The starting design is an 81-residue helical minibinder against a bacterial plasmid stabilization protein.

Target sequence: MYRIIIKKRAKKFIDKLPKQEKLRLVTAIEELPNGSDIKKMKGHDDLMRLRVGDYRVVYTVDNGELIVLVIDAGNRGEIYNRY

Starting design: SPFTPEQIEGLNNRLRKRLKKAETIEQIVDSIYLNLVALYADSQIDEYINNPVVQEFLKGKSKEDREEILRKLREKVKKFQ

Predicted structure:
Amino acid sequence: MYRIIIKKRAKKFIDKLPKQEKLRLVTAIEELPNGSDIKKMKGHDDLMRLRVGDYRVVYTVDNGELIVLVIDAGNRGEIYNRY
Amino acid sequence: SPFTPEQIEGLNNRLRKRLKKAETIEQIVDSIYLNLVALYADSQIDEYINNPVVQEFLKGKSKEDREEILRKLREKVKKFQ
Repeated sequence: MYRIIIKKRAKKFIDKLPKQEKLRLVTAIEELPNGSDIKKMKGHDDLMRLRVGDYRVVYTVDNGELIVLVIDAGNRGEIYNRY
Repeated sequence: SPFTPEQIEGLNNRLRKRLKKAETIEQIVDSIYLNLVALYADSQIDEYINNPVVQEFLKGKSKEDREEILRKLREKVKKFQ
């Protein structure tokens, strides 16, 4: 079973969301590293991106330790500009 | 709008599944924390602990494991203060 660890920047974004959006986003995060709408982030070989509607979740997967590290989350524009 | 009973039960069923698979204290703590993040604010951890899935799970743990799980969960909450 993968551990899913939410880092501070991602947590801050999640905490600002309305309840229903938070439910939708956390439900999708719980399925990582599996799920739909997943891509590698160009220019960042170790970073993956999960799309949930207008939201993007930036994460890494350590298959040796079975850890999904959720580094960041934001709206599509925020993540595009930051990464 | 508030969560529907179906949404709450769905999140709690996902928590049950993760806790059944969990083999380490860290897996347990991270699984419980995800459920808390979805349903509650961090400031509501004392109310959240009364969650029936969490309480049922903790009843099956030794006193030592229960105390460690709760201590680490509170530490995660404080980390994001």

The binder's opening loop and helix 1 run along the target helix that carries Gln20, Leu23 and Glu30, then reach the target's N-terminus. Binder helix 2 covers the target strand around Arg3, Ile4 and Ile6, while helix 5 meets target Lys7, Lys8 and Lys11. All structures here are predicted, and every effect on binding is judged from computed interfaces, not measured.

## Mutant 1: Q27N

Binder Gln27, in helix 2, rests against target Met1 and Arg3. The mutant ranks worse, so the starting design remains the baseline. No reliable pose emerges; asparagine may be too short to reach those neighbors.

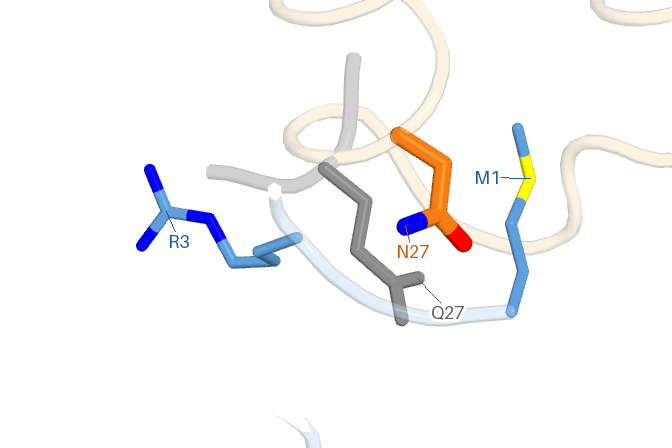
Q27N beside target Met1 and Arg3, with the old side chain gray, the new one orange and target residues blue. Here and below, any dashes link polar atoms that lie close in one sampled model; the description keeps to bonds found in a majority of the models.

## Mutant 2: F80L

Binder Phe80, in helix 5, lies against target Lys7, Lys8 and Lys11. Predicted binding is stronger, and F80L enters the baseline. Leucine keeps only the Lys8 contact, and binder Tyr33 loses its packing with target Lys11. These losses do not explain the gain, though a smaller side chain may fit more easily.

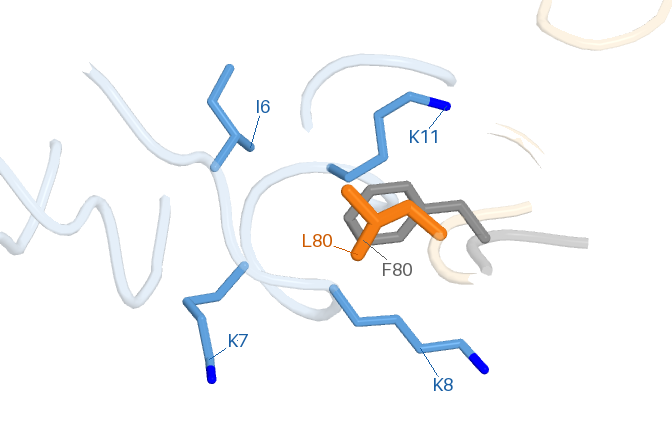
F80L with target Ile6, Lys7, Lys8 and Lys11.

## Mutant 3: L11Y

In helix 1, binder Leu11 contacts target Leu23. The modelled interaction gets weaker, and leucine stays. Tyrosine also reaches target Thr27 and Glu30, and binder Tyr40 gains a backbone hydrogen bond to target Lys22, but binder Gln27 leaves target Met1. The bulky ring may shift how the binder sits.

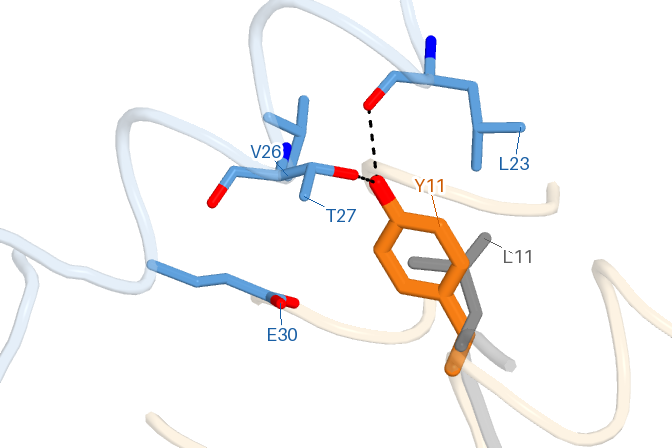
L11Y with target Leu23, Val26, Thr27 and Glu30.

## Mutant 4: K79G

Binder Lys79 only grazes target Lys8. The calculation strongly disfavors glycine here, and the edit is dropped. The complex cannot be placed with confidence. With so little contact at stake, a likely cause is that glycine's flexibility destabilizes helix 5.

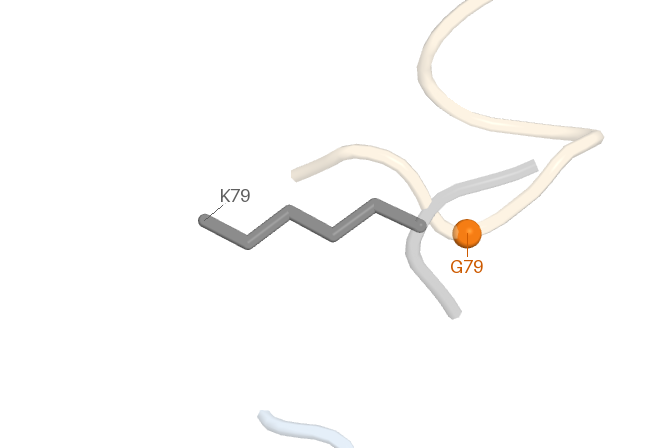
K79G, with no target residue near enough to draw.

## Mutant 5: S1D, V37T, L80Q

Binder Ser1 brushes target Lys19, while binder Val37 and Leu80 lean on target Lys11 and Lys8, respectively. This mutant ranks far worse, leaving the baseline unchanged. Its pose is uncertain. Polar replacements may suit the lysines' hydrocarbon stems poorly, but no single edit can be blamed.

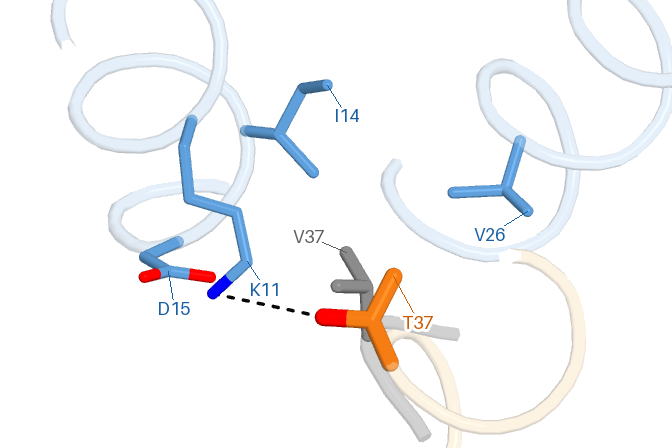
V37T with target Lys11, Ile14, Asp15 and Val26.

## Mutant 6: D30S

Binder Asp30, in helix 2, forms a salt bridge with target Arg3. Predicted binding is much weaker, so aspartate stays. There is no dependable pose to inspect, but neutral serine cannot supply the charge pairing, which probably anchors this helix.

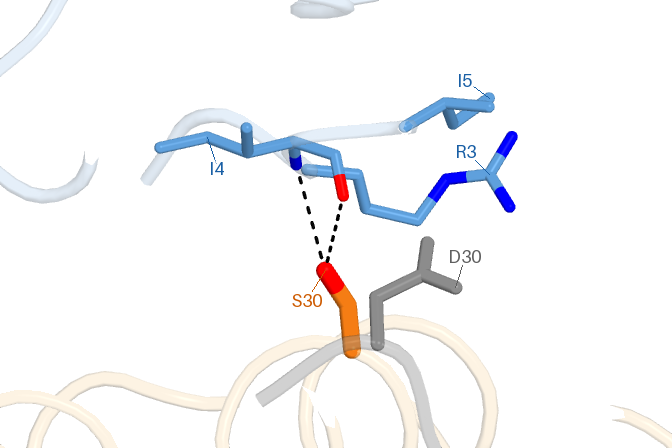
D30S with target Arg3, Ile4 and Ile5.

## Mutant 7: E26D

Binder Glu26, a turn earlier in helix 2, also lies against target Arg3. The mutant is predicted to bind better and becomes the baseline. Aspartate keeps that contact, while binder Arg18 loses its packing with target Met1. The shorter acid may hold its charge near the arginine with less flexibility, though the contacts show no clear cause.

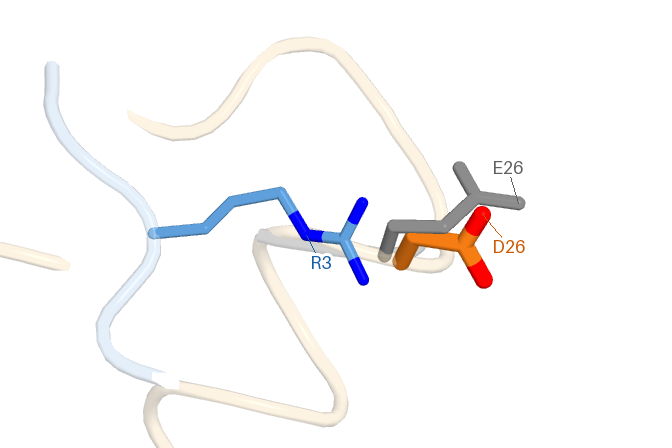
E26D beside target Arg3.

## Mutant 8: Q7L

Binder Gln7, in helix 1, hydrogen-bonds to target Gln20 and touches target Leu23. The modelled interaction gets much weaker, and the edit is set aside. No trustworthy pose results. Leucine's side chain cannot form the hydrogen bond, which plausibly accounts for the drop.

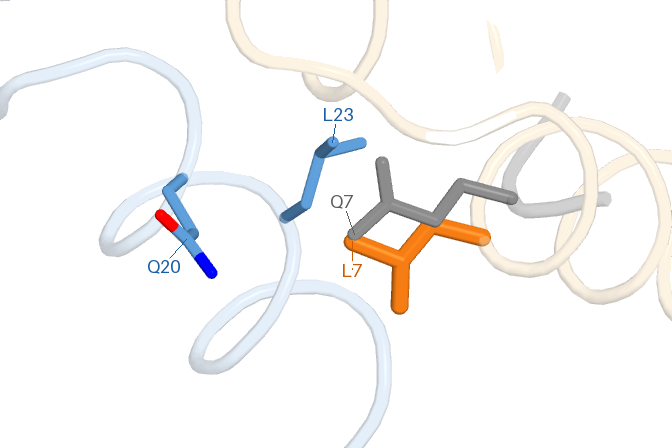
Q7L with target Gln20 and Leu23.

## Mutant 9: F3S

Binder Phe3, in the opening loop, covers target Lys19 and Leu23. The calculation favors the edit, which is carried forward. Serine only skims target Lys19 and Gln20, and binder Lys21 loses its contact with target Met1. The contacts leave the improvement unexplained, but the aromatic ring appears dispensable.

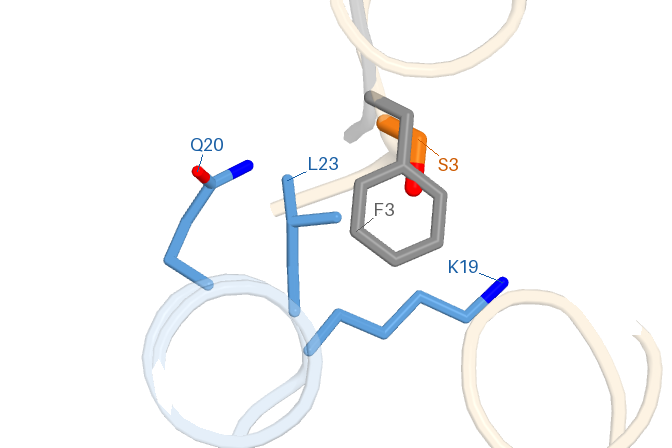
F3S with target Lys19, Gln20 and Leu23.

## Mutant 10: S3P, K79E

Binder Ser3 has slight contact with target Lys19 and Gln20, as binder Lys79 does with target Lys8. The pair ranks better, and both edits join the baseline. Binder Pro3 settles against target Leu23, and binder Pro2 and Val37 gain backbone hydrogen bonds to target Gln20 and Lys22, respectively. Binder Glu79 remains peripheral. Proline may stiffen the loop and glutamate may complement the nearby target lysines; their contributions cannot be separated.

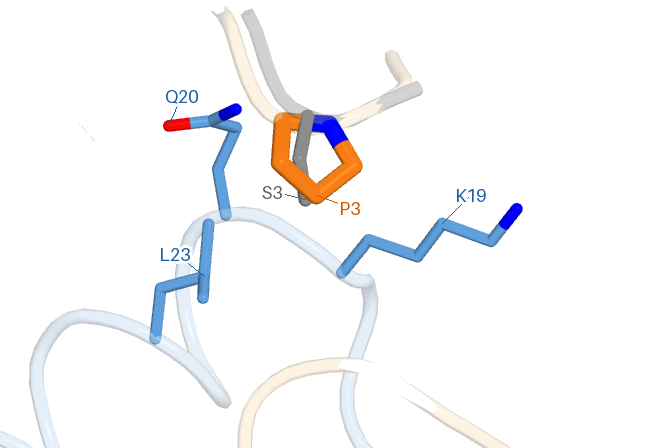
S3P with target Lys19, Gln20 and Leu23.

## Mutant 11: Y33E

Binder Tyr33, in helix 2, now only brushes target Lys11. The mutant is predicted to bind far worse, and tyrosine stays. Glutamate makes a salt bridge with that lysine, and new contacts appear elsewhere. However, binder Arg14 loses its bridge to target Glu31, binder Asp26 leaves target Arg3, and binder Val37 loses its bond to target Lys22. The new ion pair may pull the binder out of a better position.

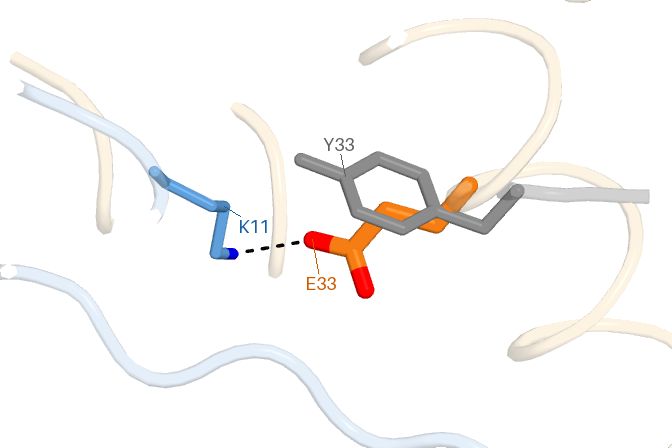
Y33E beside target Lys11.

## Mutant 12: Q7F, L11R, R18K

Along helix 1, binder Gln7 bonds to target Gln20, and binder Leu11 skims target Leu23, Thr27 and Glu30. Binder Arg18 touches target Met1 and hydrogen-bonds to the backbone of target Tyr2. Predicted binding is far weaker, and none of the edits is kept. The pose is unresolved. Disturbing hydrogen bonds at two points on the helix could be responsible, as could crowding between them.

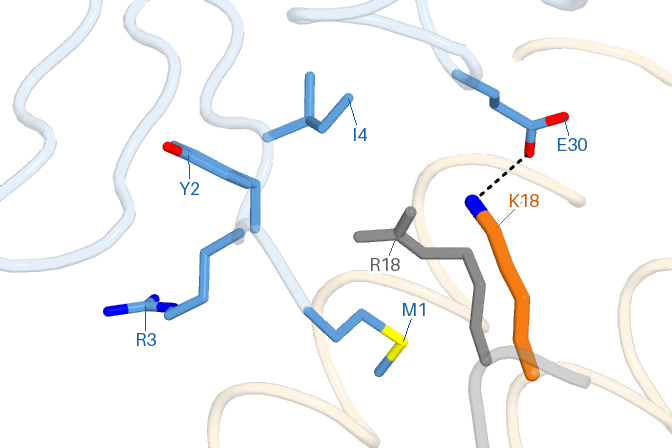
R18K with target Met1, Tyr2, Arg3, Ile4 and Glu30.

## Mutant 13: S1N, L11S, A41P

Binder Ser1 lightly touches target Lys19 and Gln20, and binder Leu11 still skims target Leu23, Thr27 and Glu30. Binder Ala41, in a loop, has no consistent partner. The modelled interaction gets stronger, making this the baseline. All three new residues make only marginal contact, while binder Arg14 trades its bridge with target Glu31 for a hydrogen bond to target Thr27. Serine may give that arginine room, or proline may steady its loop; no edit is isolated.

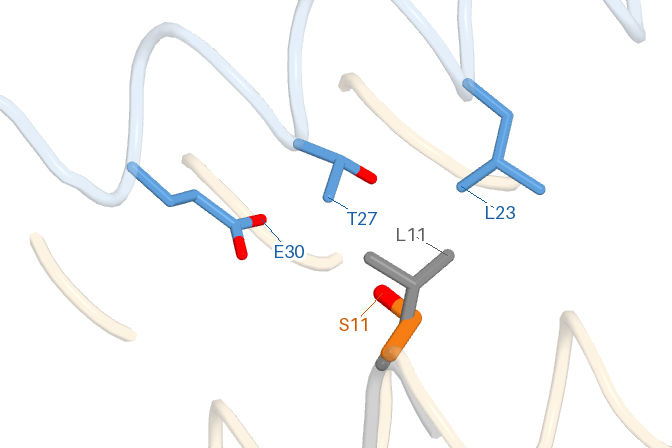
L11S with target Leu23, Thr27 and Glu30.

## Mutant 14: Q27L

Binder Gln27 sits against target Met1 and Arg3. The mutant ranks about the same, so the baseline keeps glutamine. Leucine preserves both contacts, and binder Asp26 gains a salt bridge to target Arg3. Taken with Q27N, this suggests that the site needs enough reach or nonpolar surface, and no amide as such.

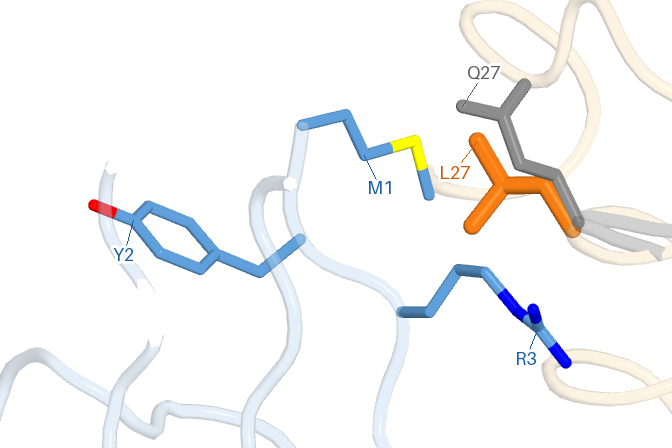
Q27L with target Met1, Tyr2 and Arg3.

## Mutant 15: R18P, L80F

Binder Arg18 engages target Met1 and the Tyr2 backbone, while binder Leu80 rests on target Lys8. The combination is strongly disfavored by the calculation and discarded. Phenylalanine adds contact with target Lys11, but proline loses the hydrogen bond, and binder Lys21 and Gln27 both leave target Met1. Proline probably distorts helix 1, although undoing F80L may also contribute.

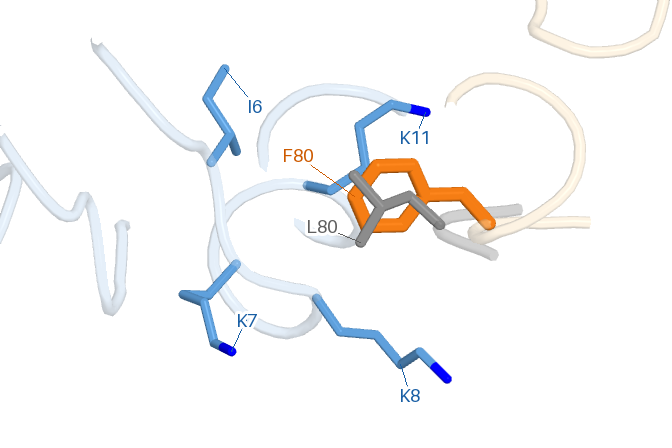
L80F with target Ile6, Lys7, Lys8 and Lys11.

## Mutant 16: Q7L

In the current baseline, binder Gln7 still bonds to target Gln20 and contacts target Leu23. Leucine ranks worse in this setting too and is not adopted. It keeps the packing but loses the hydrogen bond, and binder Pro2 also loses its backbone bond to target Gln20. Glutamine seems to support a small polar network.

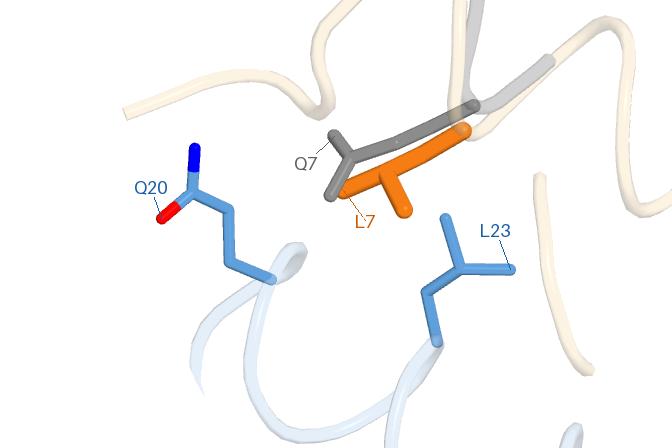
Q7L beside target Gln20 and Leu23.

## Mutant 17: D30M

Binder Asp30 remains paired with target Arg3. With methionine, predicted binding is much weaker, and the baseline stands. The model finds no convincing pose. Since both small and large neutral replacements fare badly, the negative charge is probably what matters.

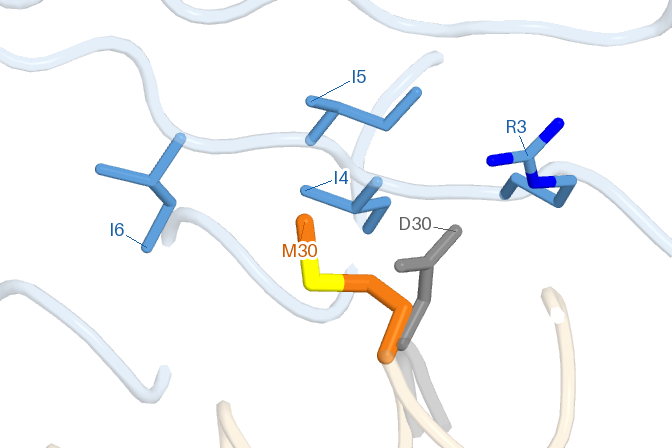
D30M laid onto the earlier design's pose, with target Arg3, Ile4, Ile5 and Ile6.

## Mutant 18: R14Y, P41W

Binder Arg14 hydrogen-bonds to target Thr27 and forms a salt bridge with target Glu30, while binder Pro41 just reaches target Lys22. The mutant ranks far worse, and neither edit is retained. Its placement is unreliable. Loss of the salt bridge is a plausible cause, but tryptophan could also disrupt the loop.

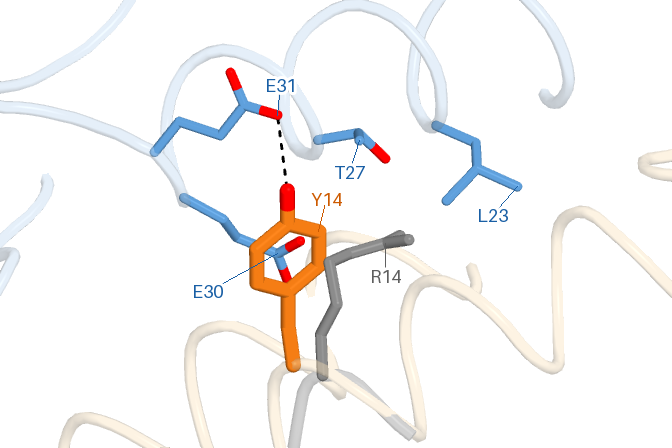
R14Y with target Leu23, Thr27, Glu30 and Glu31.

## The final design

Mutant 13 is the best overall, ranking far better than the start, with a confidently predicted interface. It carries S1N, F3P, L11S, E26D, A41P, K79E and F80L.

Final sequence: NPPTPEQIEGSNNRLRKRLKKAETIDQIVDSIYLNLVALYPDSQIDEYINNPVVQEFLKGKSKEDREEILRKLREKVKELQ

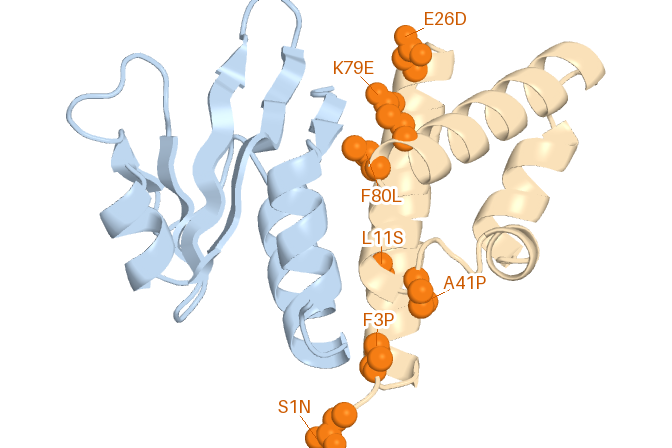
The whole final complex, with the target pale blue, the binder pale orange and side chains that differ from the start as orange spheres.

## What this target wants

The predictions favor polar anchors around a modest hydrophobic patch. The best supported are an acid at binder position 30, facing target Arg3, and glutamine at binder position 7, facing target Gln20. Binder Arg14, on target Thr27 and Glu30, and binder Arg18, on the target Tyr2 backbone, also look important, though they change only alongside other edits. Binder Leu34 and Ala38, never edited, cover target Ile4, Ile6 and Val26, and binder Val37 meets target Lys11.

At the binder's edges, the calculation prefers compact residues: aspartate at 26, leucine at 80, and serine or proline over phenylalanine at 3. Position 27 accepts glutamine or leucine. The predictions argue against neutralizing position 30, placing tyrosine at 11 or glutamate at 33, and putting glycine, or probably proline, within the contacting helices. Added contacts alone, even a salt bridge, do not ensure stronger predicted binding.